The target is a DUF190 domain-containing protein from Archaea, and the binder is a nanobody.

Target sequence: MNKIRTGALISFKVAGKNNHTKINRFCRDFYGYNDKSNKGKYIYKRDGFLNRYPHIKVQRGLIIIRIEDAEEIITLLEKYDAEIFMREIILLHADTEALNRSLNEKHTKKHMLNELE
Starting binder sequence: QVQLQESGGGLVQAGGSLRLSCAASAAIFSMNFMGWYRQAPGKERAAAAAASRYGPARAADSVKGRFTISRDNAKNTVYLQMNSLKPEDTAVYYCAARNFSEPRRRYWGQGTQVTVSS

Predicted starting complex, target first:
């Protein structure tokens, strides 16, 4: 019997419609940003918190992650007083492959991540 | 009242095995998500293994192949089988449950200490 693969769908919105600075800081911290130095001569990518985890960015404020990563993500979202909606979802094959690619890009390792599982 | 209670922690030599138990109330056990988390001294709590009620179990990358989560529906109990233990597995282990429709609500046990000696 094939096991159904599941993940966490998380929708979130940072409160503060009149607080543009708070929303911008959240986006930089969570998603990352391009950091310009030497008056724009060099551009450095600064990874956000989300880049620490395999994920699918479905759209702004909506992600799919592994079930085991949910506590850390929710904890961070709470620090920014985000409105949070979460559901367990059935992963399509393409979703599973996208999560695996995201994991491999996060860690540039020679040997494969635990396919023996 | 106590809704989650871990047991089975203790001292074990490296390479050994240990099985943790988490007795849950019927209400908690009926939730679709249960997992084991651990917190080593000076570190943040991190996932060790998790499963939804209907989905496959998944161990965290650091313990994959060594830890297995399982359920006993007759006893409302979730287990963590830990094999090939290493000193870095030393931590307080917590059983947790989550209601998917209440993402901010946390249901945690009190924790059980696991110490792995060289």
């Amino acid at each position: 019997m094939n096991k159904i693969r599941t993940g966490a769908l998380i929708s979130f919105k940072v409160a503060g419609k009149n607080n543009h600075t708070k929303i911008n800081r959240f986006c930089r911290d969570f998603y990352g940003y391009n950091d310009k130095s030497n008056k724009g001569k060099y551009i450095y990518k600064r990874d956000g918190f989300l880049n620490r985890y395999p994920h699918i960015k479905v759209q702004r404020g909506l992600i799919i992650i592994r079930i085991e990563d949910a506590e850390e993500i929710i904890t961070l979202l709470e620090k920014y007083d985000a409105e949070i909606f979460m559901r367990e979802i059935i992963l399509l094959h393409a979703d599973t492959e996208a999560l695996n690619r995201s994991l491999n890009e996060k860690h540039t390792k020679k040997h494969m991540l635990n396919e023996l599982e | 009242q106590v809704q989650l209670q871990e047991s089975g922690g203790g001292l074990v030599q490296a390479g050994g095995s240990l099985r943790l138990s988490c007795a849950a109330s019927a209400a908690i056990f009926s939730m679709n998500f249960m997992g084991w988390y651990r917190q080593a001294p000076g570190k943040e709590r991190a996932a060790a293994a998790a499963a939804s009620r209907y989905g496959p179990a998944r161990a965290a990358d650091s313990v994959k192949g060594r830890f297995t989560i399982s359920r006993d529906n007759a006893k409302n109990t979730v287990y963590l089988q830990m094999n090939s233990l290493k000193p870095e597995d030393t931590a307080v282990y917590y059983c947790a449950a989550r209601n998917f429709s209440e993402p901010r609500r946390r249901y945690w046990g009190q924790g059980t200490q696991v110490t792995v000696s060289s």

Every structure and every binding outcome described here was calculated, not measured in a laboratory. Residues are numbered sequentially along each chain, not by an antibody scheme.

The first step made two neighboring substitutions in the binder's CDR1 loop, N32P and F33L. What N32 and F33 touched beforehand is unknown, because the starting design could not be placed reliably on the target. Predicted engagement of the target by the N32P/F33L variant intensified greatly, and it became the current lead. In its model, binder P32 rested against target E88, and L33 lay against target I67. Leucine and isoleucine are both nonpolar, which probably favors that second contact, but the two substitutions arrived together and their shares cannot be separated.

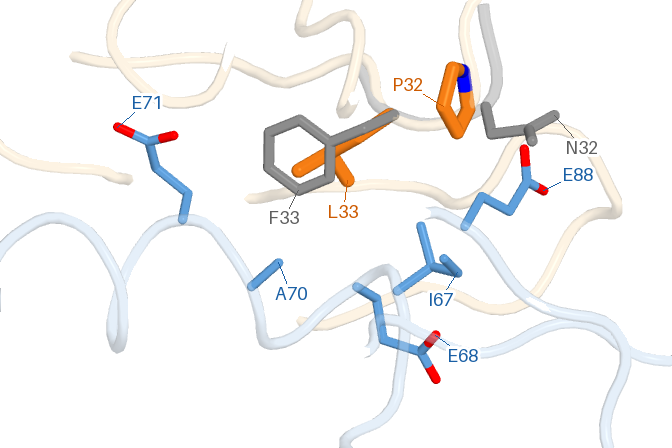
Close-up of N32P and F33L, with the old side chains gray, the new ones orange and target residues I67, E68, A70, E71 and E88 blue; the old binder is laid onto the new pose. The close-ups each come from a single predicted structure, whose polar contacts are dashed; the text goes by what most predictions agree on, which may be fewer bonds.

Next came A57L in CDR2 and F100P in CDR3. In the current lead, A57 made only slight contact with target E68, whereas F100 was packed among A8, I67, A70, M86, R87 and E88. For A57L with F100P, the direction of predicted binding was steeply downward, and the lead stayed as it was. No reliable placement emerged, so the new residues' contacts cannot be described. Proline lacks the broad aromatic ring of phenylalanine, a plausible cause, though A57L may have contributed.

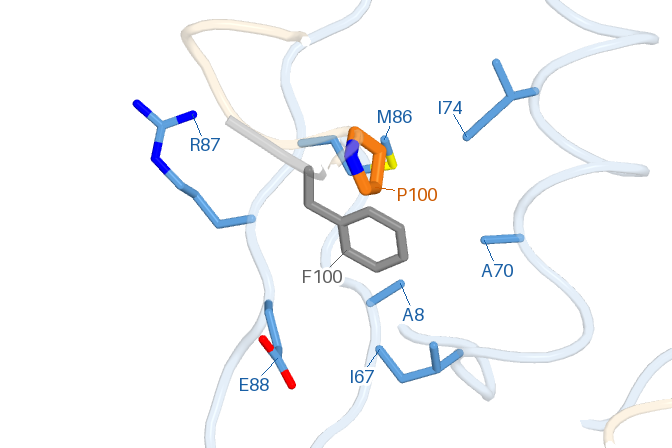
Close-up of F100P with target residues A8, I67, A70, I74, M86, R87 and E88, the variant laid onto the earlier design's pose.

Another step paired S52D in CDR2 with R104V in CDR3. S52 sat against target I67, and the side chain of R104 hydrogen-bonded to the backbone of target A82. The modelled grip of the S52D/R104V variant on the target loosened greatly, and the lead was retained. Again the binder had no dependable position. Valine's side chain cannot form hydrogen bonds, and aspartate brings a charge toward nonpolar I67; either change, or both, could account for the drop.

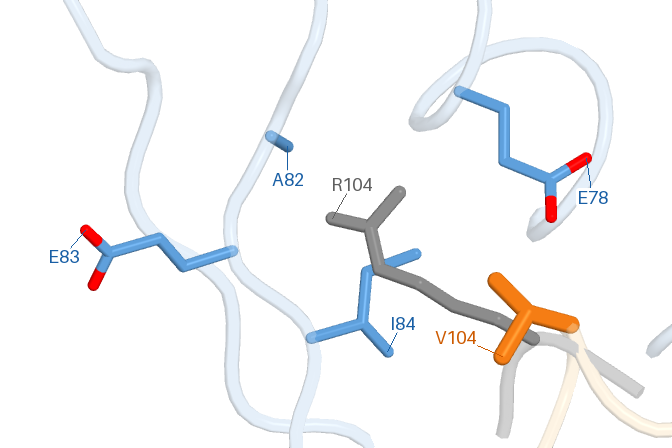
Close-up of R104V with target residues E78, A82, E83 and I84, the variant laid onto the earlier design's pose.

The fourth step combined P32I in CDR1 with R58K in CDR2. P32 touched target E88. R58 lay along E68 and D69 and formed salt bridges with D69 and E72, despite having the like-charged R66 of the target nearby. Predicted engagement of the target by the P32I/R58K variant waned sharply, so the lead did not change. I32 moved its contact to M86, while K58 kept E68 and the salt bridge with E72 but lost D69. Elsewhere, the salt bridge between binder R53 and target E88 disappeared. Lysine kept the positive charge but not the full set of acidic partners, which may explain part of the loss; P32I could explain the rest.

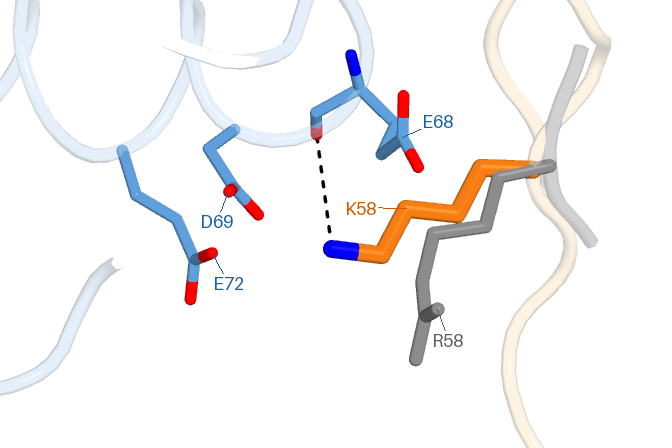
Close-up of R58K with target residues E68, D69 and E72, the old binder laid onto the new pose.

A single substitution followed in CDR2: P56G. P56 made no more than a light contact with target E68. For P56G, the direction of predicted binding was upward, and this variant became the current lead. G56 touched E68 just as lightly. Nearby, binder Y54 gained a hydrogen bond to target E88, while R53 lost its salt bridge with that same residue. These contacts do not clearly explain the gain. Glycine is more flexible than proline, so the loop may have settled more favorably, but that is only an inference.

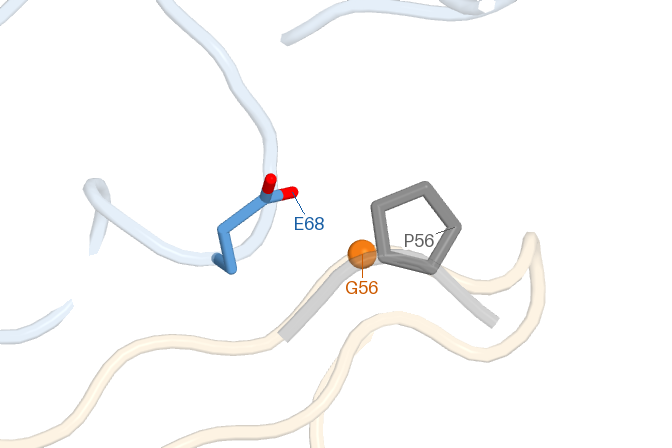
Close-up of P56G with target residue E68.

R58L then tested CDR2 position 58 alone. In the current lead, R58 contacted target Y53, E68, D69 and E72, with salt bridges to D69 and E72. The modelled grip of the R58L variant on the target loosened greatly, and the lead stood. The binder could no longer be placed with confidence. Leucine is uncharged and cannot form salt bridges with the two acidic residues, the likeliest reason for the loss. Because nothing else changed, the effect belongs to this position.

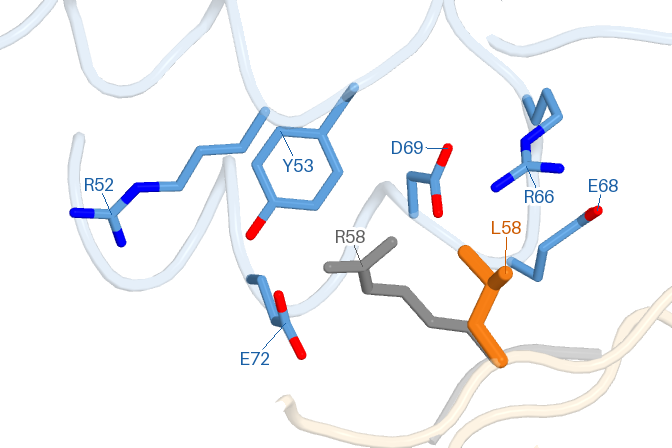
Close-up of R58L with target residues R52, Y53, R66, E68, D69 and E72, the variant laid onto the earlier design's pose.

Four substitutions were then made together: G56S in CDR2 and F100L, P103S and R104W in CDR3. G56 brushed target E68, F100 filled its site among A8, I67, A70, M86, R87 and E88, P103 lay against I84 and M86, and R104 held the backbone of A82. Predicted engagement of the target by the G56S/F100L/P103S/R104W variant waned, leaving the lead in place. S56 gained a hydrogen bond to E68, and S103 gained one to the backbone of I84 while still touching I84 and M86. L100, however, reached only M86 and E88, and W104 made no lasting contact. The smaller, nonaromatic leucine probably covered less of the target, though its effect was not isolated.

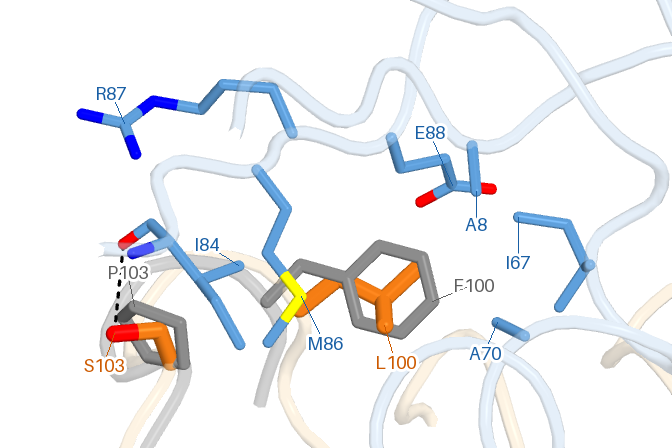
Close-up of F100L and P103S with target residues A8, I67, A70, I84, M86, R87 and E88.

The eighth step joined P32D in CDR1, Y54S and A57G in CDR2, and R106K in CDR3. P32 touched target E88; Y54 contacted T6, I67 and E88 and hydrogen-bonded to E88; A57 grazed E68; R106 formed salt bridges with E71 and E78. For this four-part variant, the direction of predicted binding was downward, and the lead was unchanged. The whole binder shifted on the target. D32 had no stable partner, S54 kept only the hydrogen bond to E88, G57 grazed I67 and E68, and K106 kept only the salt bridge with E78. Binder L33 also left I67. A negative charge at position 32, near acidic E88, was probably unhelpful, but the shift makes any single cause uncertain.

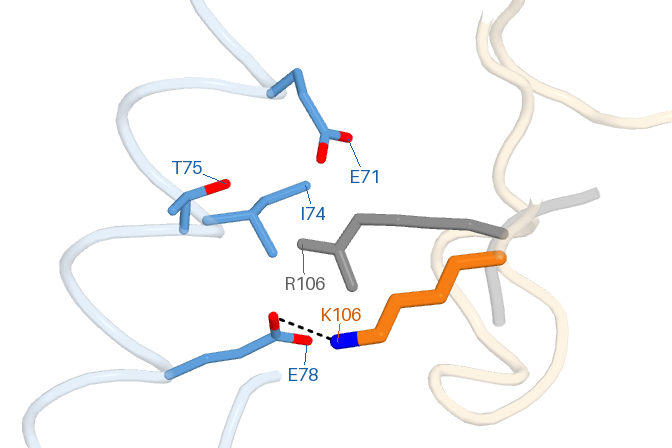
Close-up of R106K with target residues E71, I74, T75 and E78.

Y54R in CDR2 and R98Y in CDR3 were introduced together. Y54 had its contacts with target T6, I67 and E88, including the hydrogen bond to E88, while R98 formed a salt bridge with E71 and lay against I74. The modelled grip of the Y54R/R98Y variant on the target loosened, and the lead was kept. R54 touched only T6. Y98 contacted E71, I74 and M86, while binder P103 lost I84 and M86. Uncharged tyrosine could not replace the salt bridge of R98, which may have outweighed its added contact.

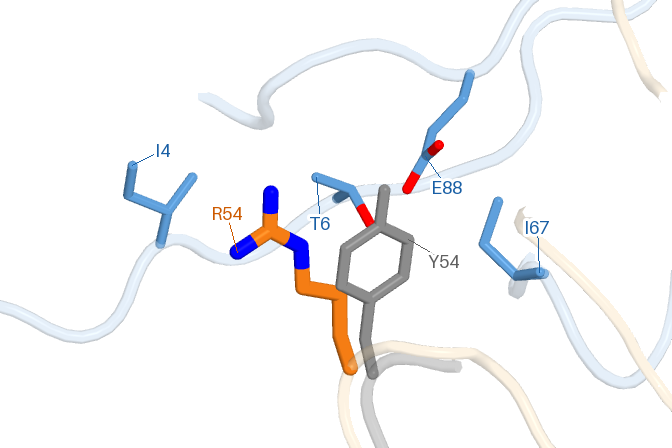
Close-up of Y54R with target residues I4, T6, I67 and E88.

Two CDR3 substitutions came next, P103V and R106K. P103 rested on target I84 and M86, and R106 lay against E71 with salt bridges to E71 and E78. Predicted engagement of the target by the P103V/R106K variant waned, so the lead remained. V103 kept both of its neighbors, whereas K106 kept only the salt bridge with E71. Binder R104 picked up a salt bridge with E78 and R53 one with E88, but Y54 lost its hydrogen bond to E88. Because valine preserved its contacts, the weaker hold of K106 is the more likely culprit, though the pair was not separated.

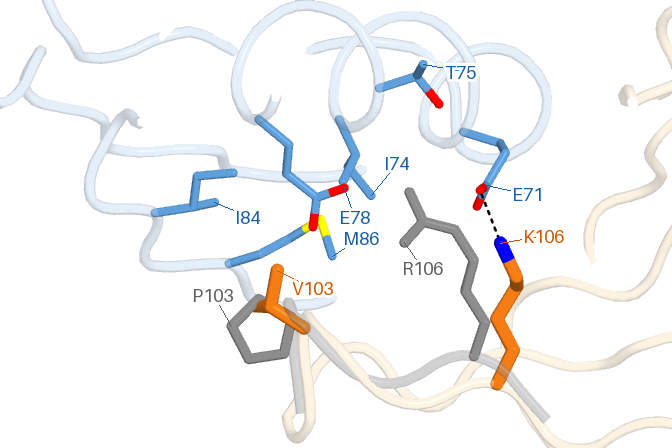
Close-up of P103V and R106K with target residues E71, I74, T75, E78, I84 and M86.

The following step carried Y54N and G56S in CDR2 with F100Y and R104S in CDR3. Y54 touched target T6, I67 and E88; G56 only skimmed E68; F100 occupied its broad site from A8 to E88; and R104 hydrogen-bonded to the backbone of A82. For this combination, the direction of predicted binding was steeply downward, and the lead did not move. No trustworthy placement was found. Tyrosine adds a polar hydroxyl to phenylalanine's ring, perhaps a poor match for the nonpolar part of that site, but with four changes at once the cause stays open.

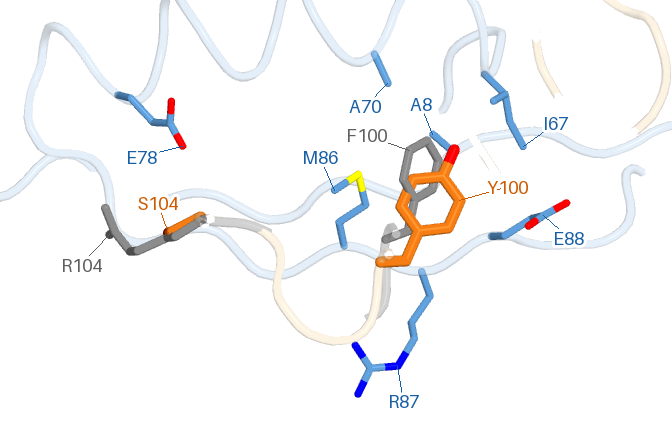
Close-up of F100Y and R104S with target residues A8, I67, A70, E78, M86, R87 and E88.

S52A and Y54D, both in CDR2, formed the twelfth step. S52 lay against target I67, and Y54 contacted T6, I67 and E88 and hydrogen-bonded to E88. The modelled grip of the S52A/Y54D variant on the target neither tightened nor loosened appreciably, and the existing lead was kept. A52 still touched I67. The side chain of D54 gave up tyrosine's contacts for a hydrogen bond to the backbone of T6, and binder R53 regained its salt bridge with E88. These new polar contacts may have offset the ones that were lost.

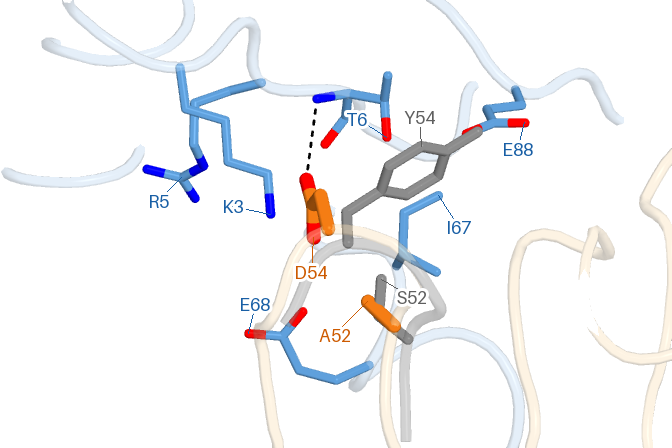
Close-up of S52A and Y54D with target residues K3, R5, T6, I67, E68 and E88.

R104E examined CDR3 position 104 alone. The side chain of R104 hydrogen-bonded to the backbone of target A82. Predicted engagement of the target by the R104E variant waned, and the lead was retained. E104 found no lasting contact. Replacing a positive charge with a negative one in reach of acidic target E78 probably disfavored the close approach that arginine had allowed.

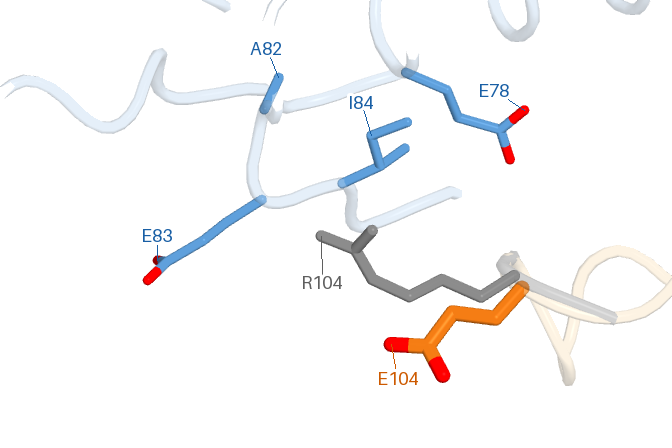
Close-up of R104E with target residues E78, A82, E83 and I84.

P32G did the same for CDR1 position 32. P32 rested against target E88. For P32G, the direction of predicted binding was steeply downward, and the lead stayed put. The model offered no firm position for the binder. Glycine has no side chain to touch E88 and is more flexible than proline, so either lost contact or a looser loop could be responsible. As a lone substitution, it ties the loss to this position.

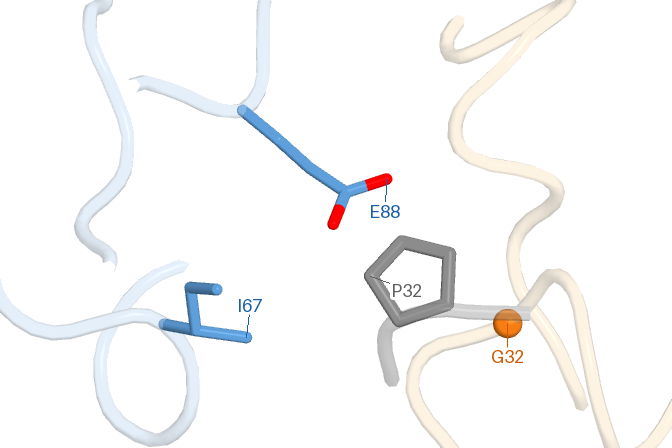
Close-up of P32G with target residues I67 and E88, the variant laid onto the earlier design's pose.

P32R and L33F in CDR1 were next joined by R98F and R104Y in CDR3. P32 touched target E88, L33 contacted I67 and E71, R98 paired with E71 and lay against I74, and R104 held the backbone of A82. The modelled grip of this variant on the target loosened greatly, so the lead was left alone. Its placement was too uncertain to reveal new contacts. R98F removed the charge that had paired with E71, one reasonable explanation among several.

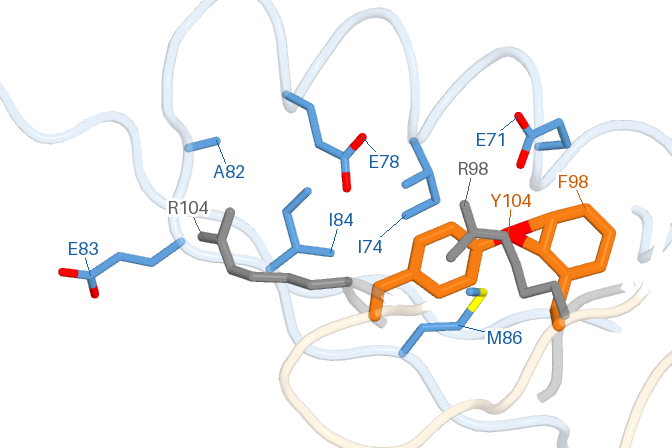
Close-up of R98F and R104Y with target residues E71, I74, E78, A82, E83, I84 and M86.

The sixteenth step brought together A50Y and Y54H in CDR2 and P103L and R104K in CDR3. A50 scarcely met target E68, Y54 touched T6, I67 and E88, P103 lay on I84 and M86, and R104 hydrogen-bonded to the backbone of A82. Predicted engagement of the target by the A50Y/Y54H/P103L/R104K variant waned, and the lead persisted. Y50 spread over E68, E71 and E72, and L103 added F85 to its contacts. Yet H54 reached only T6, K104 had no steady partner, and binder R106 lost its salt bridge with E78. The lost polar contacts may have mattered more than the added surface.

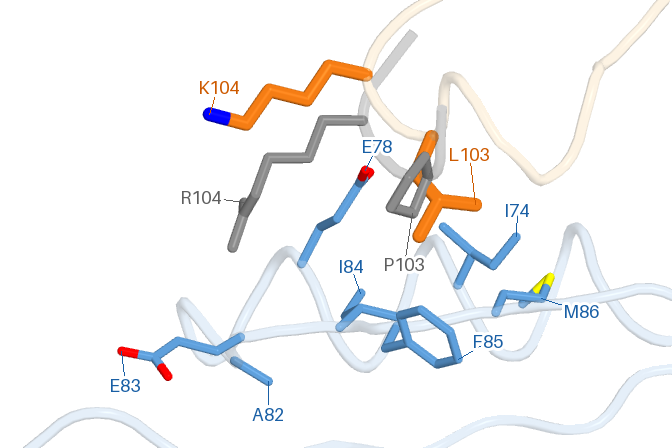
Close-up of P103L and R104K with target residues I74, E78, A82, E83, I84, F85 and M86.

S52T changed CDR2 position 52 alone. S52 sat against target I67. For S52T, the direction of predicted binding was downward, and the lead was not replaced. T52 kept I67 and added E68, while binder R53 formed a salt bridge with E88. The contacts therefore do not explain the decline. Threonine is larger than serine, so crowding is possible but unproven.

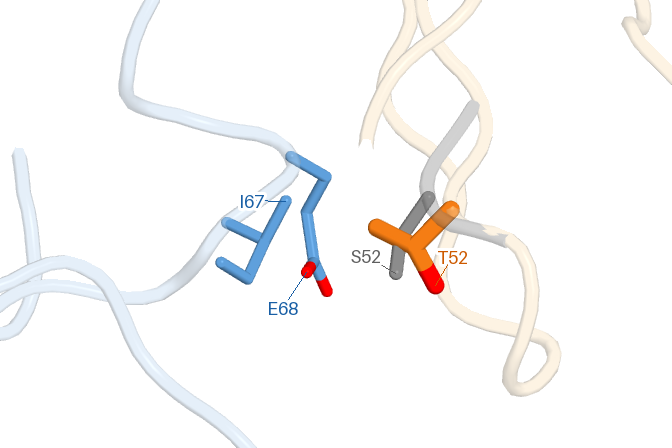
Close-up of S52T with target residues I67 and E68.

A further step united Y54D and A57T in CDR2 with S101E and P103V in CDR3. Y54 touched target T6, I67 and E88 and hydrogen-bonded to E88; A57 and S101 made only slight contact with E68 and R87, respectively; P103 lay against I84 and M86. The modelled grip of the Y54D/A57T/S101E/P103V variant on the target tightened, and it became the current lead. D54 hydrogen-bonded to T6, including its backbone, and binder R53 formed a salt bridge with E88. T57 and E101 kept their predecessors' light contacts, and V103 kept both of its neighbors. The polar contacts of D54 and R53 may have helped, but the four substitutions were not separated.

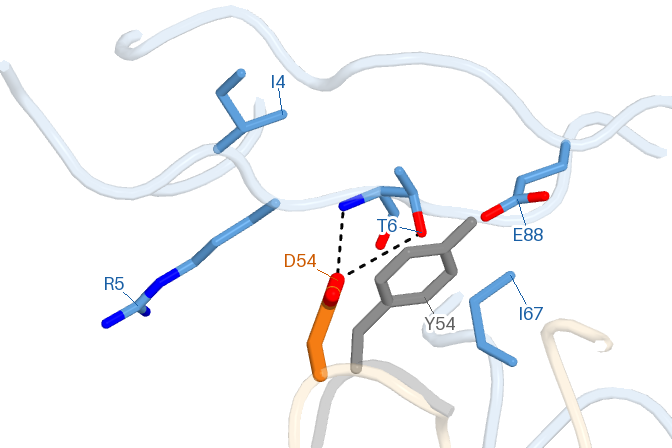
Close-up of Y54D with target residues I4, R5, T6, I67 and E88.

From that lead, T57F and R58K in CDR2 were combined with F100Y and V103Q in CDR3. T57 grazed target E68; R58 contacted Y53, E68, D69 and E72, with salt bridges to the last two; F100 filled its site from A8 to E88; and V103 rested on I84 and M86. Predicted engagement of the target by the T57F/R58K/F100Y/V103Q variant waned sharply, and the lead was kept. F57 still only grazed E68. K58 kept E68 and the salt bridge with E72, but not Y53 or D69. Y100 lost A8, and Q103 exchanged I84 for F85 and a hydrogen bond to the backbone of M86. Binder R106 also lost its salt bridge with E78. Fewer charge pairs with the acidic target offer a likely, though partial, explanation.

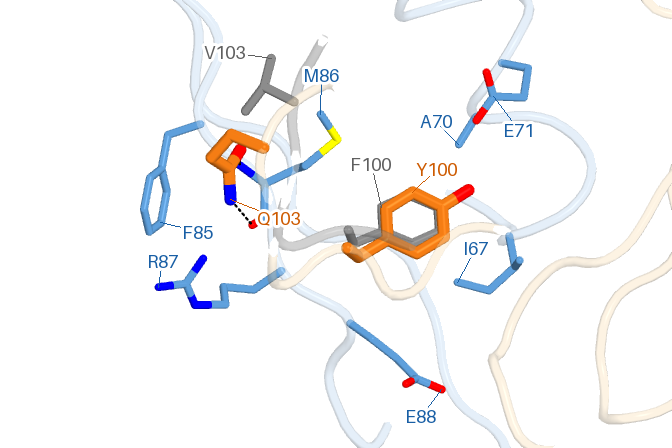
Close-up of F100Y and V103Q with target residues I67, A70, E71, F85, M86, R87 and E88.

The best design overall was therefore the Y54D/A57T/S101E/P103V variant, which also carried N32P, F33L and P56G. Its predicted binding was far stronger than that of the starting design, and its modelled interface was well defined.

Final binder sequence: QVQLQESGGGLVQAGGSLRLSCAASAAIFSMPLMGWYRQAPGKERAAAAAASRDGGTRAADSVKGRFTISRDNAKNTVYLQMNSLKPEDTAVYYCAARNFEEVRRRYWGQGTQVTVSS

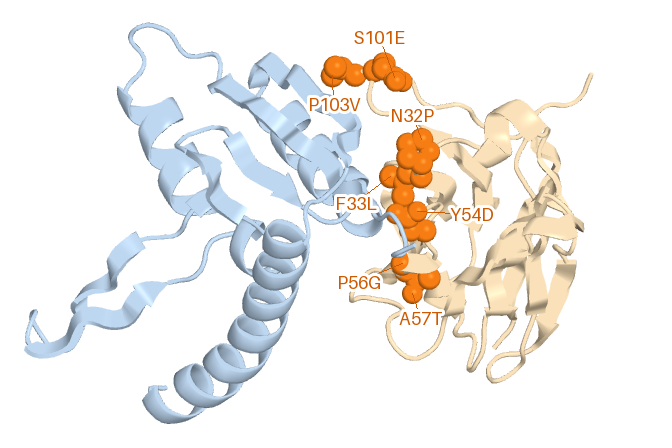
The whole final complex, with the target pale blue, the binder pale orange and the side chains that differ from the starting design shown as orange spheres.

Taken together, the predictions favor a binder that offers positive charge to this target's acidic residues and a nonpolar surface to I67, A70, I84 and M86. Arginine at binder position 58 has the clearest support: leucine alone was strongly disfavored, and lysine appeared only in weakened combinations. Arginine also looks preferable at 98 and 106, although their replacements were never tested alone. R53 can pair with E88, but it was never varied. At 104, arginine is favored over glutamate, and no other replacement there accompanied a gain.

Among the less polar positions, phenylalanine at 100 fills the broadest site; proline, leucine and tyrosine all accompanied declines, though always in company. Proline at 32 is well supported, since glycine alone was strongly disfavored. Leucine at 33 suits I67, with less certainty. Position 103 appears to accept proline or valine, both of which rest on I84 and M86.

In CDR2, position 52 favors a small side chain: serine outperformed threonine, and alanine was tolerated alongside Y54D. Glycine at 56 is favored over proline. Aspartate at 54 can hold T6, but its own share of the gain is unknown, as are those of threonine at 57 and glutamate at 101. The main things to avoid are giving up the arginine at 58, loosening position 32, and putting negative charge at 104. Added contact alone is a poor guide, because S52T touched more of the target and was still predicted to bind less well.